# Designing a minibinder against SecB

The target is the protein-export protein SecB from Alphaproteobacteria, a chaperone that keeps proteins unfolded for export. The binder is a minibinder of 66 residues. Structures and binding outcomes on this page all came from computation, not from the bench.

Target sequence: MADDQNAQSENNEGGAAPQTPPQTPAEPPYQIIMQYVKDFSFENPGAPGIFTSGAAPQTAINLDVTSQPLGGRDIEVTLKIDAQAAVDGKAVYILELAYSAVVRVGNVPKEALNALVLVEVPRMLFPFAREIVSSTTRNGGYSSLLLAPFDFVQLYRRHMEQAQKAGGDAAVAQPEAADTAQA

Starting binder sequence: QTISISAVLFVDEDGEARLVQHAPAHADPAARRESYREGIAILEQYDSPDARLAREYLRRKIAELQ

This is the structural model for those sequences.
């Protein structure tokens, strides 16, 4: 009758930790299978001379979010952060970090896939990348470079706006998904 | 399918955080070069040391293209 449903519900509820989701994961929109530093470099050509000058470096930060299909339902999403610091046009440090996750995607519509890859996964990875950037620059002898919380929703919204304009402006138009008014 | 967004972040002369989107690394080299040039042109509207460093970053990306 409903014994299997009740037993599984009771097991989940009886676990004394009611935050546990249902035992049948019939379809979270995605799962993080693993996450890792994919690539990392730090160069510190300003050391040690910069430490005696008292100068505060200027910084430029480049952020990339990319995905790469891995076969089946798996996608590698990579958050790449390039940070350069310079004084008077000379680099004092260069940091390059690629921080990745393997994401297993459920059955989601195409627009949900784009938001997953460009917003949700990068947002989840960002604190880990932020910590690595902060600790690495501190260990480099500088005041830590602490990346501000990044608004991946706003970046995604600008990306979607550019896809709409590409119909009249640039040749980077998204195909039909950007054109769907009724969803 | 490869989905990506790329942006350079900088602080303007008023201390405000800004960004300039550009083509991702997997895009066609000609499209990448043009987007970096466009980004440099946008950044020339700002008069801050961080904006100048961001322009130098994009110039280096251009030089890395064949």
């Amino acid at each position: 009758m409903a014994d299997d449903q009740n037993a599984q519900s009771e097991n989940n509820e009886g676990g004394a930790a009611p935050q546990t989701p249902p035992q049948t994961p019939a379809e979270p929109p995605y799962q993080i299978i693993m996450q890792y530093v994919k690539d990392f470099s730090f160069e510190n050509p300003g050391a040690p001379g910069i430490f005696t000058s008292g100068a505060a470096p200027q910084t430029a930060i480049n952020l990339d979010v990319t995905s790469q299909p891995l076969g089946g339902r798996d996608i590698e999403v990579t958050l790449k952060i390039d940070a350069q610091a310079a004084v008077d046009g000379k680099a004092v440090y260069i940091l390059e970090l690629a921080y990745s996750a393997v994401v297993r995607v459920g059955n989601v519509p195409k627009e949900a896939l784009n938001a997953l890859v460009l917003v949700e996964v990068p947002r989840m990875l960002f604190p880990f990348a932020r910590e690595i950037v902060s600790s690495t620059t501190r260990n480099g002898g500088y005041s830590s470079l602490l990346l501000a919380p990044f608004d991946f929703v706003q970046l995604y919204r600008r990306h979607m706006e550019q896809a709409q304009k590409a119909g009249g402006d640039a040749a980077v138009a998204q195909p039909e998904a950007a054109d769907t008014a009724q969803a | 399918q490869t989905i990506s967004i790329s942006a350079v972040l900088f602080v303007d002369e008023d201390g405000e955080a800004r960004l300039v989107q550009h083509a991702p690394a997997h895009a066609d080299p000609a499209a990448r070069r043009e987007s970096y040039r466009e980004g440099i042109a946008i950044l020339e509207q700002y008069d801050s040391p961080d904006a100048r460093l961001a322009r130098e970053y994009l110039r280096r990306k251009i030089a890395e293209l064949q």

The starting design sat with its first strand alongside a target strand, extending the sheet. Binder I3, I5, A7 and L9 formed backbone-to-backbone hydrogen bonds with target S67, V65, L63 and I61. I3 and I5 also packed on target helix residues, including L118, while L9 covered I61 and F150. Between them, S6 hydrogen-bonded to D64. On the second strand, L19 and Q21 lay against L155. The second helix covered the far edge: L53 packed on Q58, T59, A60 and A86, D50 bonded to the backbone of T59, Y57 to N62 and D82, and R60 to Q84.

## Trial 1: L9V/D50E

The L9V/D50E variant was expected to show much weaker binding than the incumbent, so the starting design stayed. L9 had packed on I61 and F150, and the D50 side chain had held the backbone of T59. The model found no dependable pose for the variant. Both replacements kept the chemical character but changed the size, which perhaps mattered at one site or both.

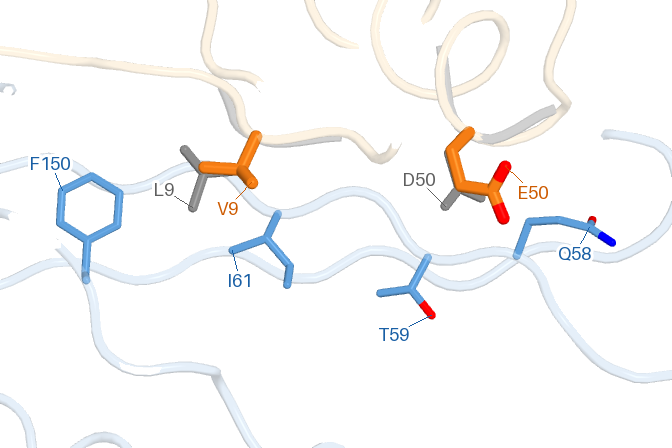
L9V/D50E in close-up, old side chains gray and new ones orange, with target residues Q58, T59, I61 and F150 in blue. Each close-up shows one of several predicted models, with close polar atoms joined by dashes; the text counts only contacts that most of the models share.

## Trial 2: S6A/D50R

Record for S6A/D50R: predicted outcome, a large loss of affinity. The incumbent was kept. S6 had hydrogen-bonded to D64, and alanine has no hydroxyl with which to do so. At D50, a positive side chain replaced the negative one that had bonded to T59's backbone. Either change could plausibly have hurt; the trial did not separate them, and the predicted placement was too uncertain to read new contacts.

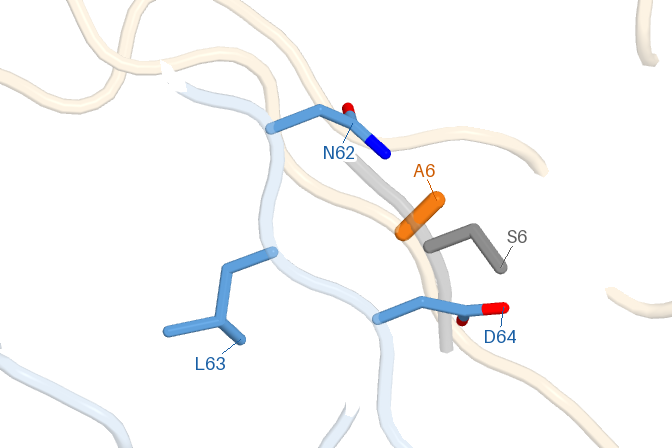
S6A in close-up, with target residues N62, L63 and D64.

## Trial 3: A7E/L9E/L19R

The A7E/L9E/L19R variant of the binder lost a great deal of affinity in the prediction, and the incumbent stood. A7 had paired with L63 through its backbone, L9 had packed on I61 and F150, and L19 on L155. All three replacements put charge on or beside an oily surface, a likely reason for the loss, though no trustworthy complex was modelled.

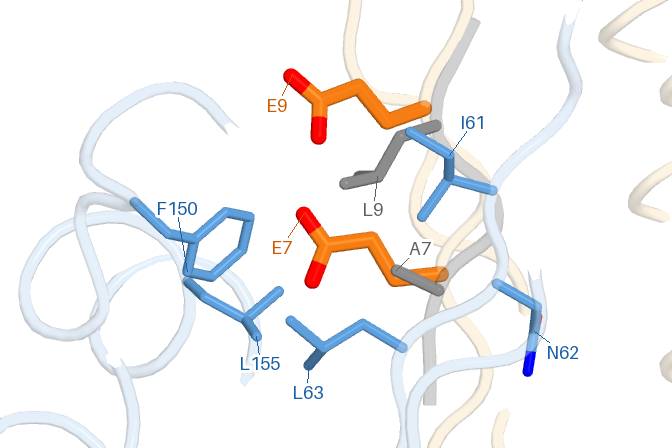
A7E/L9E laid onto the earlier design's pose, with target residues I61, N62, L63, F150 and L155.

## Trial 4: S6E/E56M

If one word had to sum up the prediction for S6E/E56M, it would be worse, and by a wide margin. The incumbent remained in place. S6 had bonded to D64, whereas E56 had made no steady contact with the target. Glutamate would have brought a second negative charge towards D64, so repulsion is a reasonable inference. The model could not place the variant reliably.

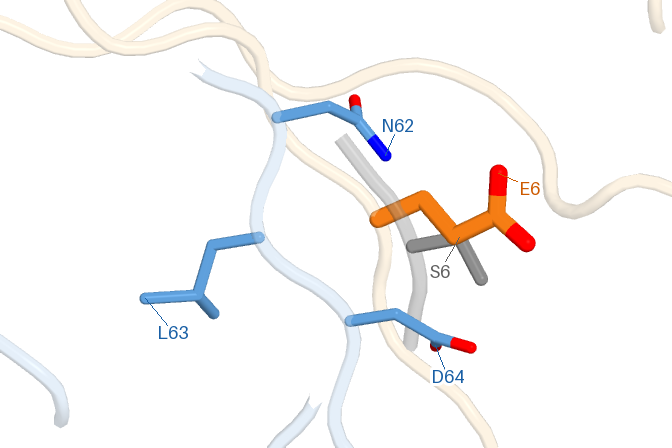
S6E in close-up, with target residues N62, L63 and D64.

## Trial 5: Q1G/I3V

For the binder carrying Q1G/I3V, association with the target was predicted to be favored over the incumbent, and the variant took its place. Residue 1 touched S67 and P69 only lightly before and after. V3 kept both backbone hydrogen bonds to S67 but packed only on L118, where I3 had also reached N114 and V117. The contacts therefore do not explain the gain, nor show which replacement brought it.

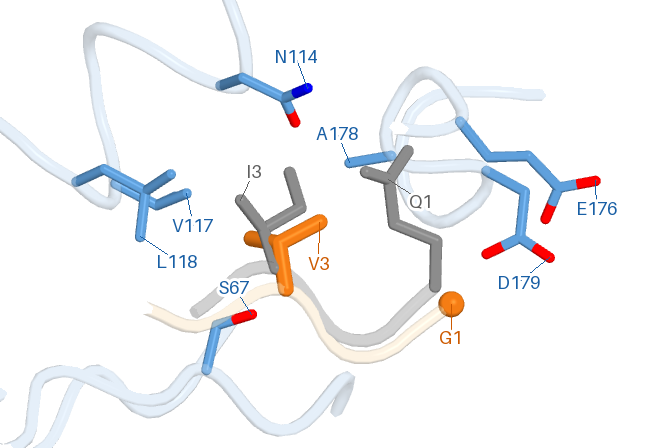
Q1G/I3V in close-up, with target residues including S67, N114, V117 and L118.

## Trial 6: Q21N

The Q21N variant was expected to bind much more weakly than the incumbent, which was retained. Q21, on the second strand, had packed on L155. Asparagine keeps the amide but is shorter, so it may have failed to cover that leucine. With no other replacement present, the predicted loss belongs to this one, although its pose was unresolved.

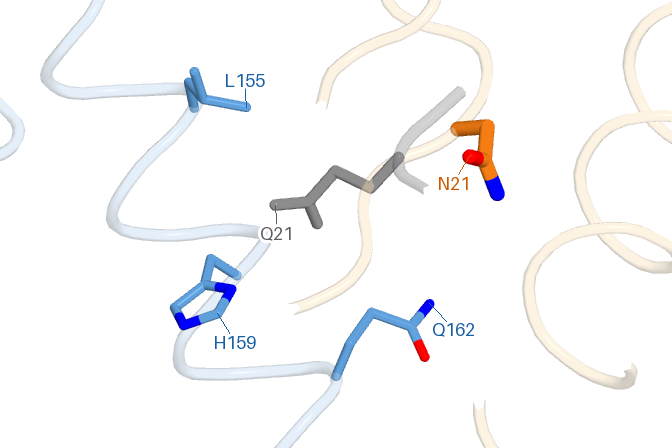
Q21N in close-up, with target residues L155, H159 and Q162.

## Trial 7: I5M

Record for I5M: predicted outcome, a gain of affinity, making this the new incumbent. The backbone pairing with V65 survived. I5 had packed on L118 and L155; M5 covered those and added V65, Y156 and H159. Methionine's longer, flexible, oily side chain plausibly suited this broad pocket. Elsewhere, G1 gained a backbone bond with V172, and V3 packed on A171 and A173.

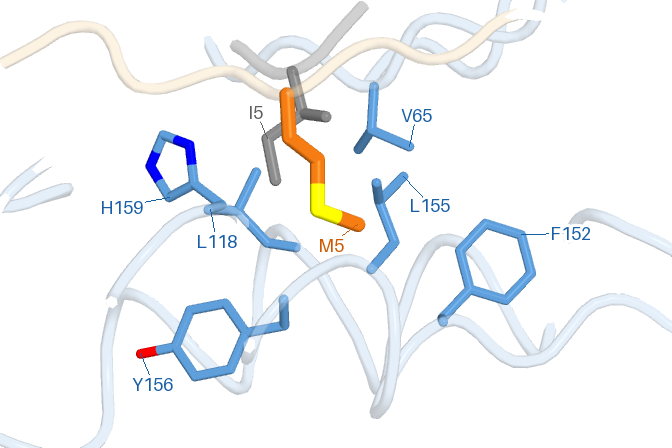
I5M in close-up, with target residues V65, L118, F152, L155, Y156 and H159.

## Trial 8: V3H/D50Q/Y57H

The V3H/D50Q/Y57H variant lost much affinity according to the prediction, leaving the incumbent unchanged. V3 had packed on L118, A171, V172 and A173. D50 had bonded to T59's backbone, and Y57 had bonded to and packed on N62. A more polar ring at position 3 probably suited those oily neighbors poorly, but the other two sites changed as well and no convincing pose emerged.

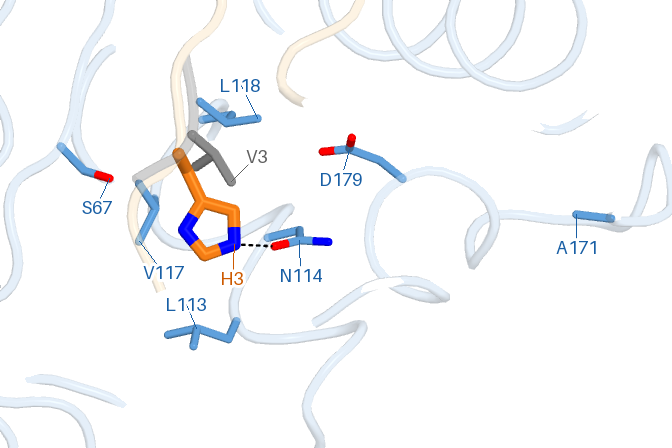
V3H in close-up, with target residues including S67, N114, V117, L118 and A171.

## Trial 9: A7V/L9K

In a word, the computed verdict on A7V/L9K was worse, and severely so. The incumbent held. Both backbone pairings persisted, and V7 even added packing on L63 and F150 to that on L155. K9 kept F150 but gave up I61, and G1 lost its bond with V172. A charged lysine in an oily patch may have outweighed the extra packing.

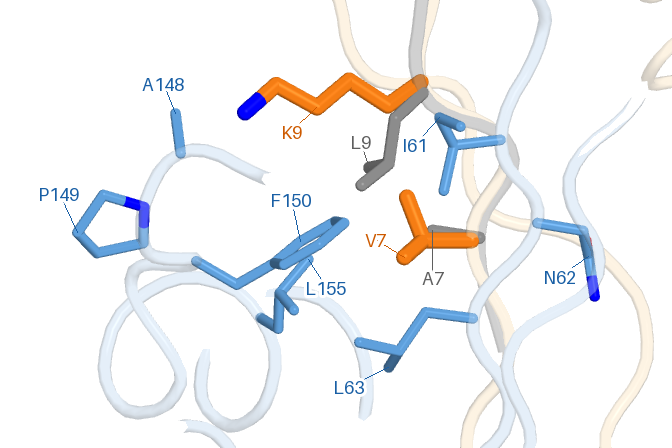
A7V/L9K in close-up, with target residues including I61, L63, F150 and L155.

## Trial 10: L9I/A17M

For the binder carrying L9I/A17M, the association was predicted to be favored over the incumbent, and the pair was carried forward. I9 kept the backbone bond with I61 and packing on I61 and F150, adding L63. M17, on the second strand, packed on A148, where A17 had made no steady contact. More oily coverage is a plausible reason, with the credit shared.

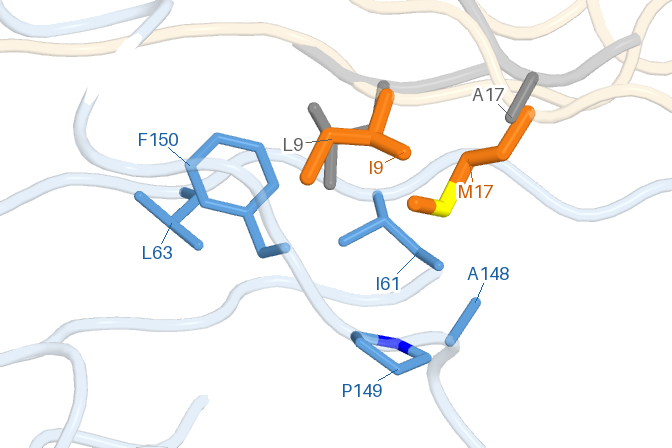
L9I/A17M in close-up, with target residues I61, L63, A148, P149 and F150.

## Trial 11: S6G/A7G/Y57R

The S6G/A7G/Y57R variant was expected to show far weaker binding than the incumbent, which stayed. G6 lost the bond to D64, and G7 kept its backbone pairing with L63 but no longer packed on L155. R57 exchanged Y57's contacts with N62 for a bond to A60's backbone and packing on Q84. The missing side chains at 6 and 7 probably contributed; the share due to R57 is unknown.

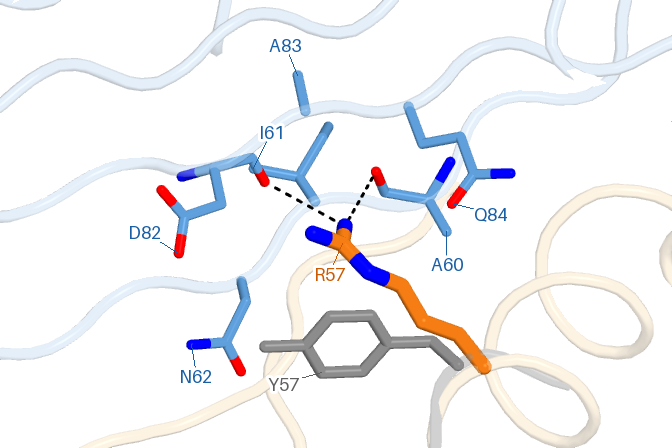
Y57R in close-up, with target residues including A60, N62, D82 and Q84.

## Trial 12: M5S/L53A/R60Y

Record for M5S/L53A/R60Y: predicted outcome, a large loss of affinity, with no change of incumbent. M5 had packed on V65, L118, F152, L155, Y156 and H159; S5 retained only L155, plus the backbone pairing. A53 lost A85 and A86, and Y60 lost R60's bond to Q84. Lost oily contact is the likeliest common thread, though the replacements were not tested apart.

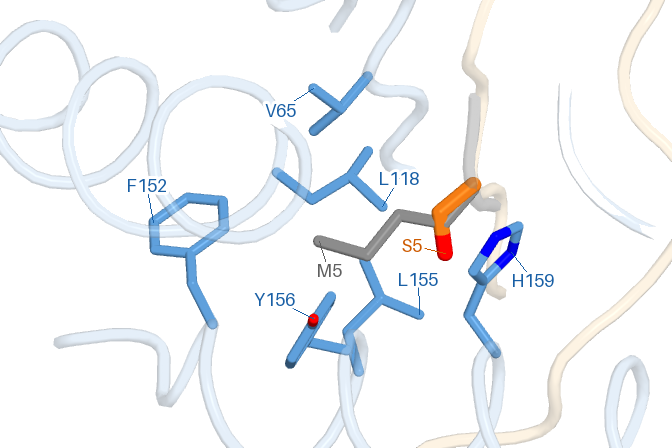
M5S in close-up, with target residues V65, L118, F152, L155, Y156 and H159.

## Trial 13: V3R/V8T

The V3R/V8T variant of the binder lost affinity heavily in the prediction, so the incumbent was kept. R3 still bonded to S67 through its backbone and gained a hydrogen bond to N114, but left A171, V172 and A173. T8 gained a bond to N62. New polar bonds did not rescue the design, perhaps because arginine's charge sat among oily residues.

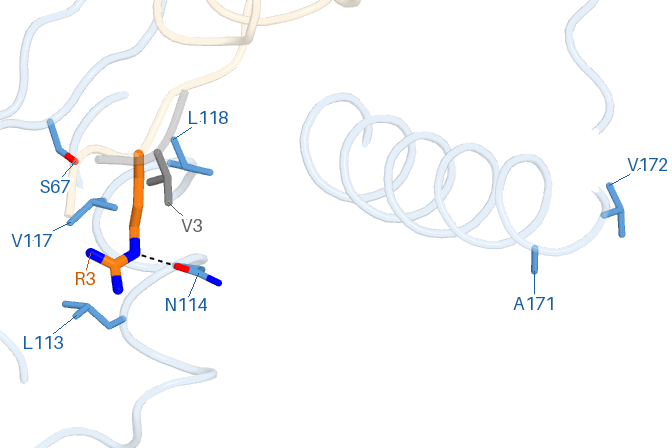
V3R in close-up, with target residues including S67, N114, L118, A171 and V172.

## Trial 14: T2A/I9W/L53F

One word for the model's view of T2A/I9W/L53F would be worse, by a large margin. The incumbent survived. T2 had touched its neighbors only lightly, I9 had packed on I61, L63 and F150, and L53 on Q58, T59, A60, A85 and A86. Bulky aromatic rings may have been too large at 9 or 53, but the binding mode could not be resolved.

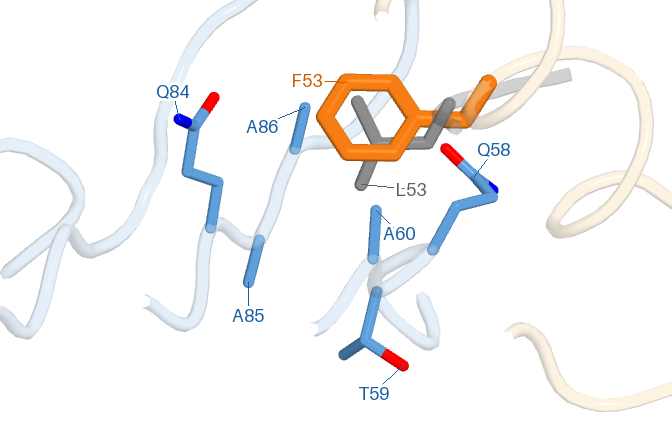
L53F in close-up, with target residues Q58, T59, A60, Q84, A85 and A86.

## Trial 15: M17I/L19V/A25P

For the binder carrying M17I/L19V/A25P, association was predicted to be favored over the incumbent, which it replaced. I17 held A148 more loosely than M17 had. V19 kept F150 and gained a backbone bond to R158, while P25 packed on D64 and T66, where A25 had made no steady contact. G1's bond with V172 was lost. The new contacts at 19 and 25 may have outweighed these losses.

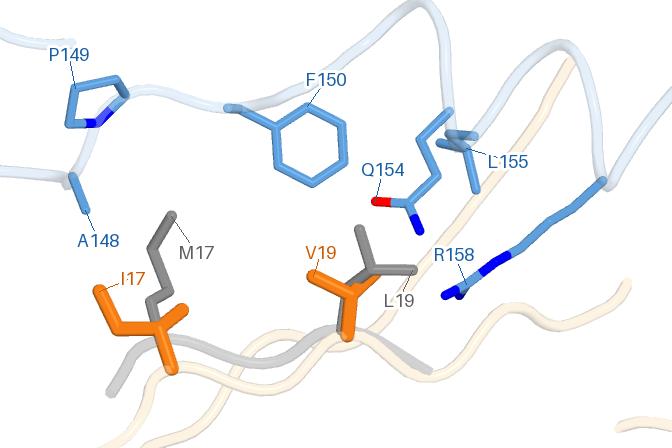
M17I/L19V in close-up, with target residues including A148, F150, L155 and R158.

## Trial 16: V8M/A30E/R55A

The V8M/A30E/R55A variant was expected to show stronger binding than the incumbent and succeeded it. M8 packed on N62, which V8 had only grazed, and Y57 added packing on D82. Positions 30 and 55 made no steady target contact before or after. The longer side chain at 8 offers a plausible reason, but the other two cannot be ruled out.

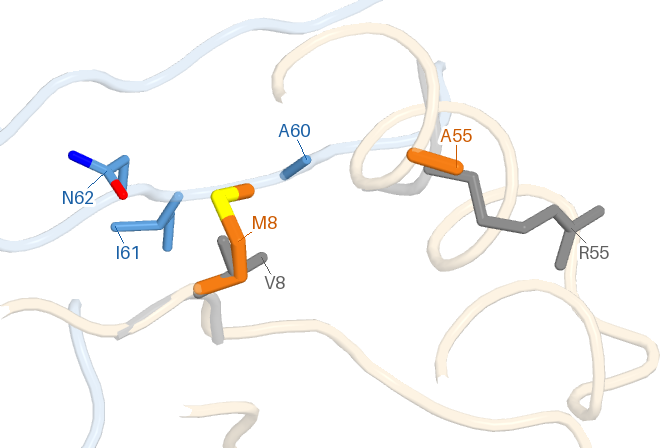
V8M/R55A in close-up, with target residues A60, I61 and N62.

## The final design

The last variant was the best overall, with predicted binding far stronger than that of the starting design and a confidently modelled interface.

Final binder sequence: GTVSMSAMIFVDEDGEIRVVQHAPPHADPEARRESYREGIAILEQYDSPDARLAAEYLRRKIAELQ

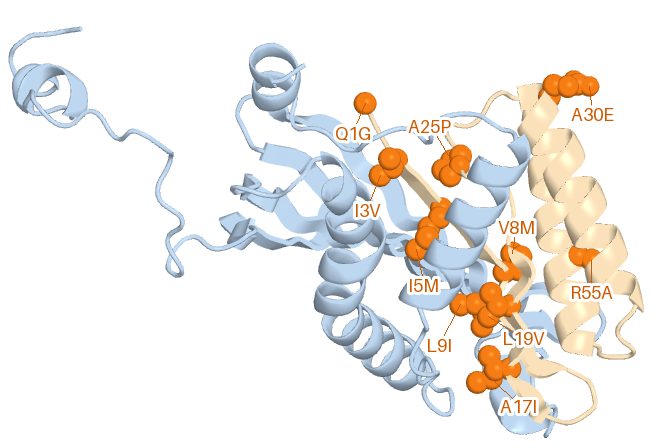
The whole final complex, target pale blue and binder pale orange, with side chains that differ from the start as orange spheres.

## What this target wants from a binder

The predictions favor a binder strand paired with target residues 61 to 67, with oily side chains at binder positions 3, 5 and 9. Valine served at 3, while histidine and arginine appeared only in losing sets. Methionine at 5 is the clearest gain, since it was tested alone; serine there fell in a losing set. At 9, isoleucine came with a gain, whereas valine, glutamate, lysine and tryptophan all came with losses.

Serine at 6, facing D64, is worth keeping: alanine, glutamate and glycine all accompanied large losses. So did every change to A7, whether larger, charged or smaller. Q21 should stay, as its shortening to asparagine was harmful by itself. On the second helix, D50, L53, Y57 and R60 are best left alone, though each was changed only alongside other residues.

Modest oily residues at 17 and 19, proline at 25 and methionine at 8 came with gains, but in combination, so their separate worth is uncertain. Above all, the predictions advise against placing charge against the oily surface around I61, F150, L155 and L118, and against giving up side chains that already fit.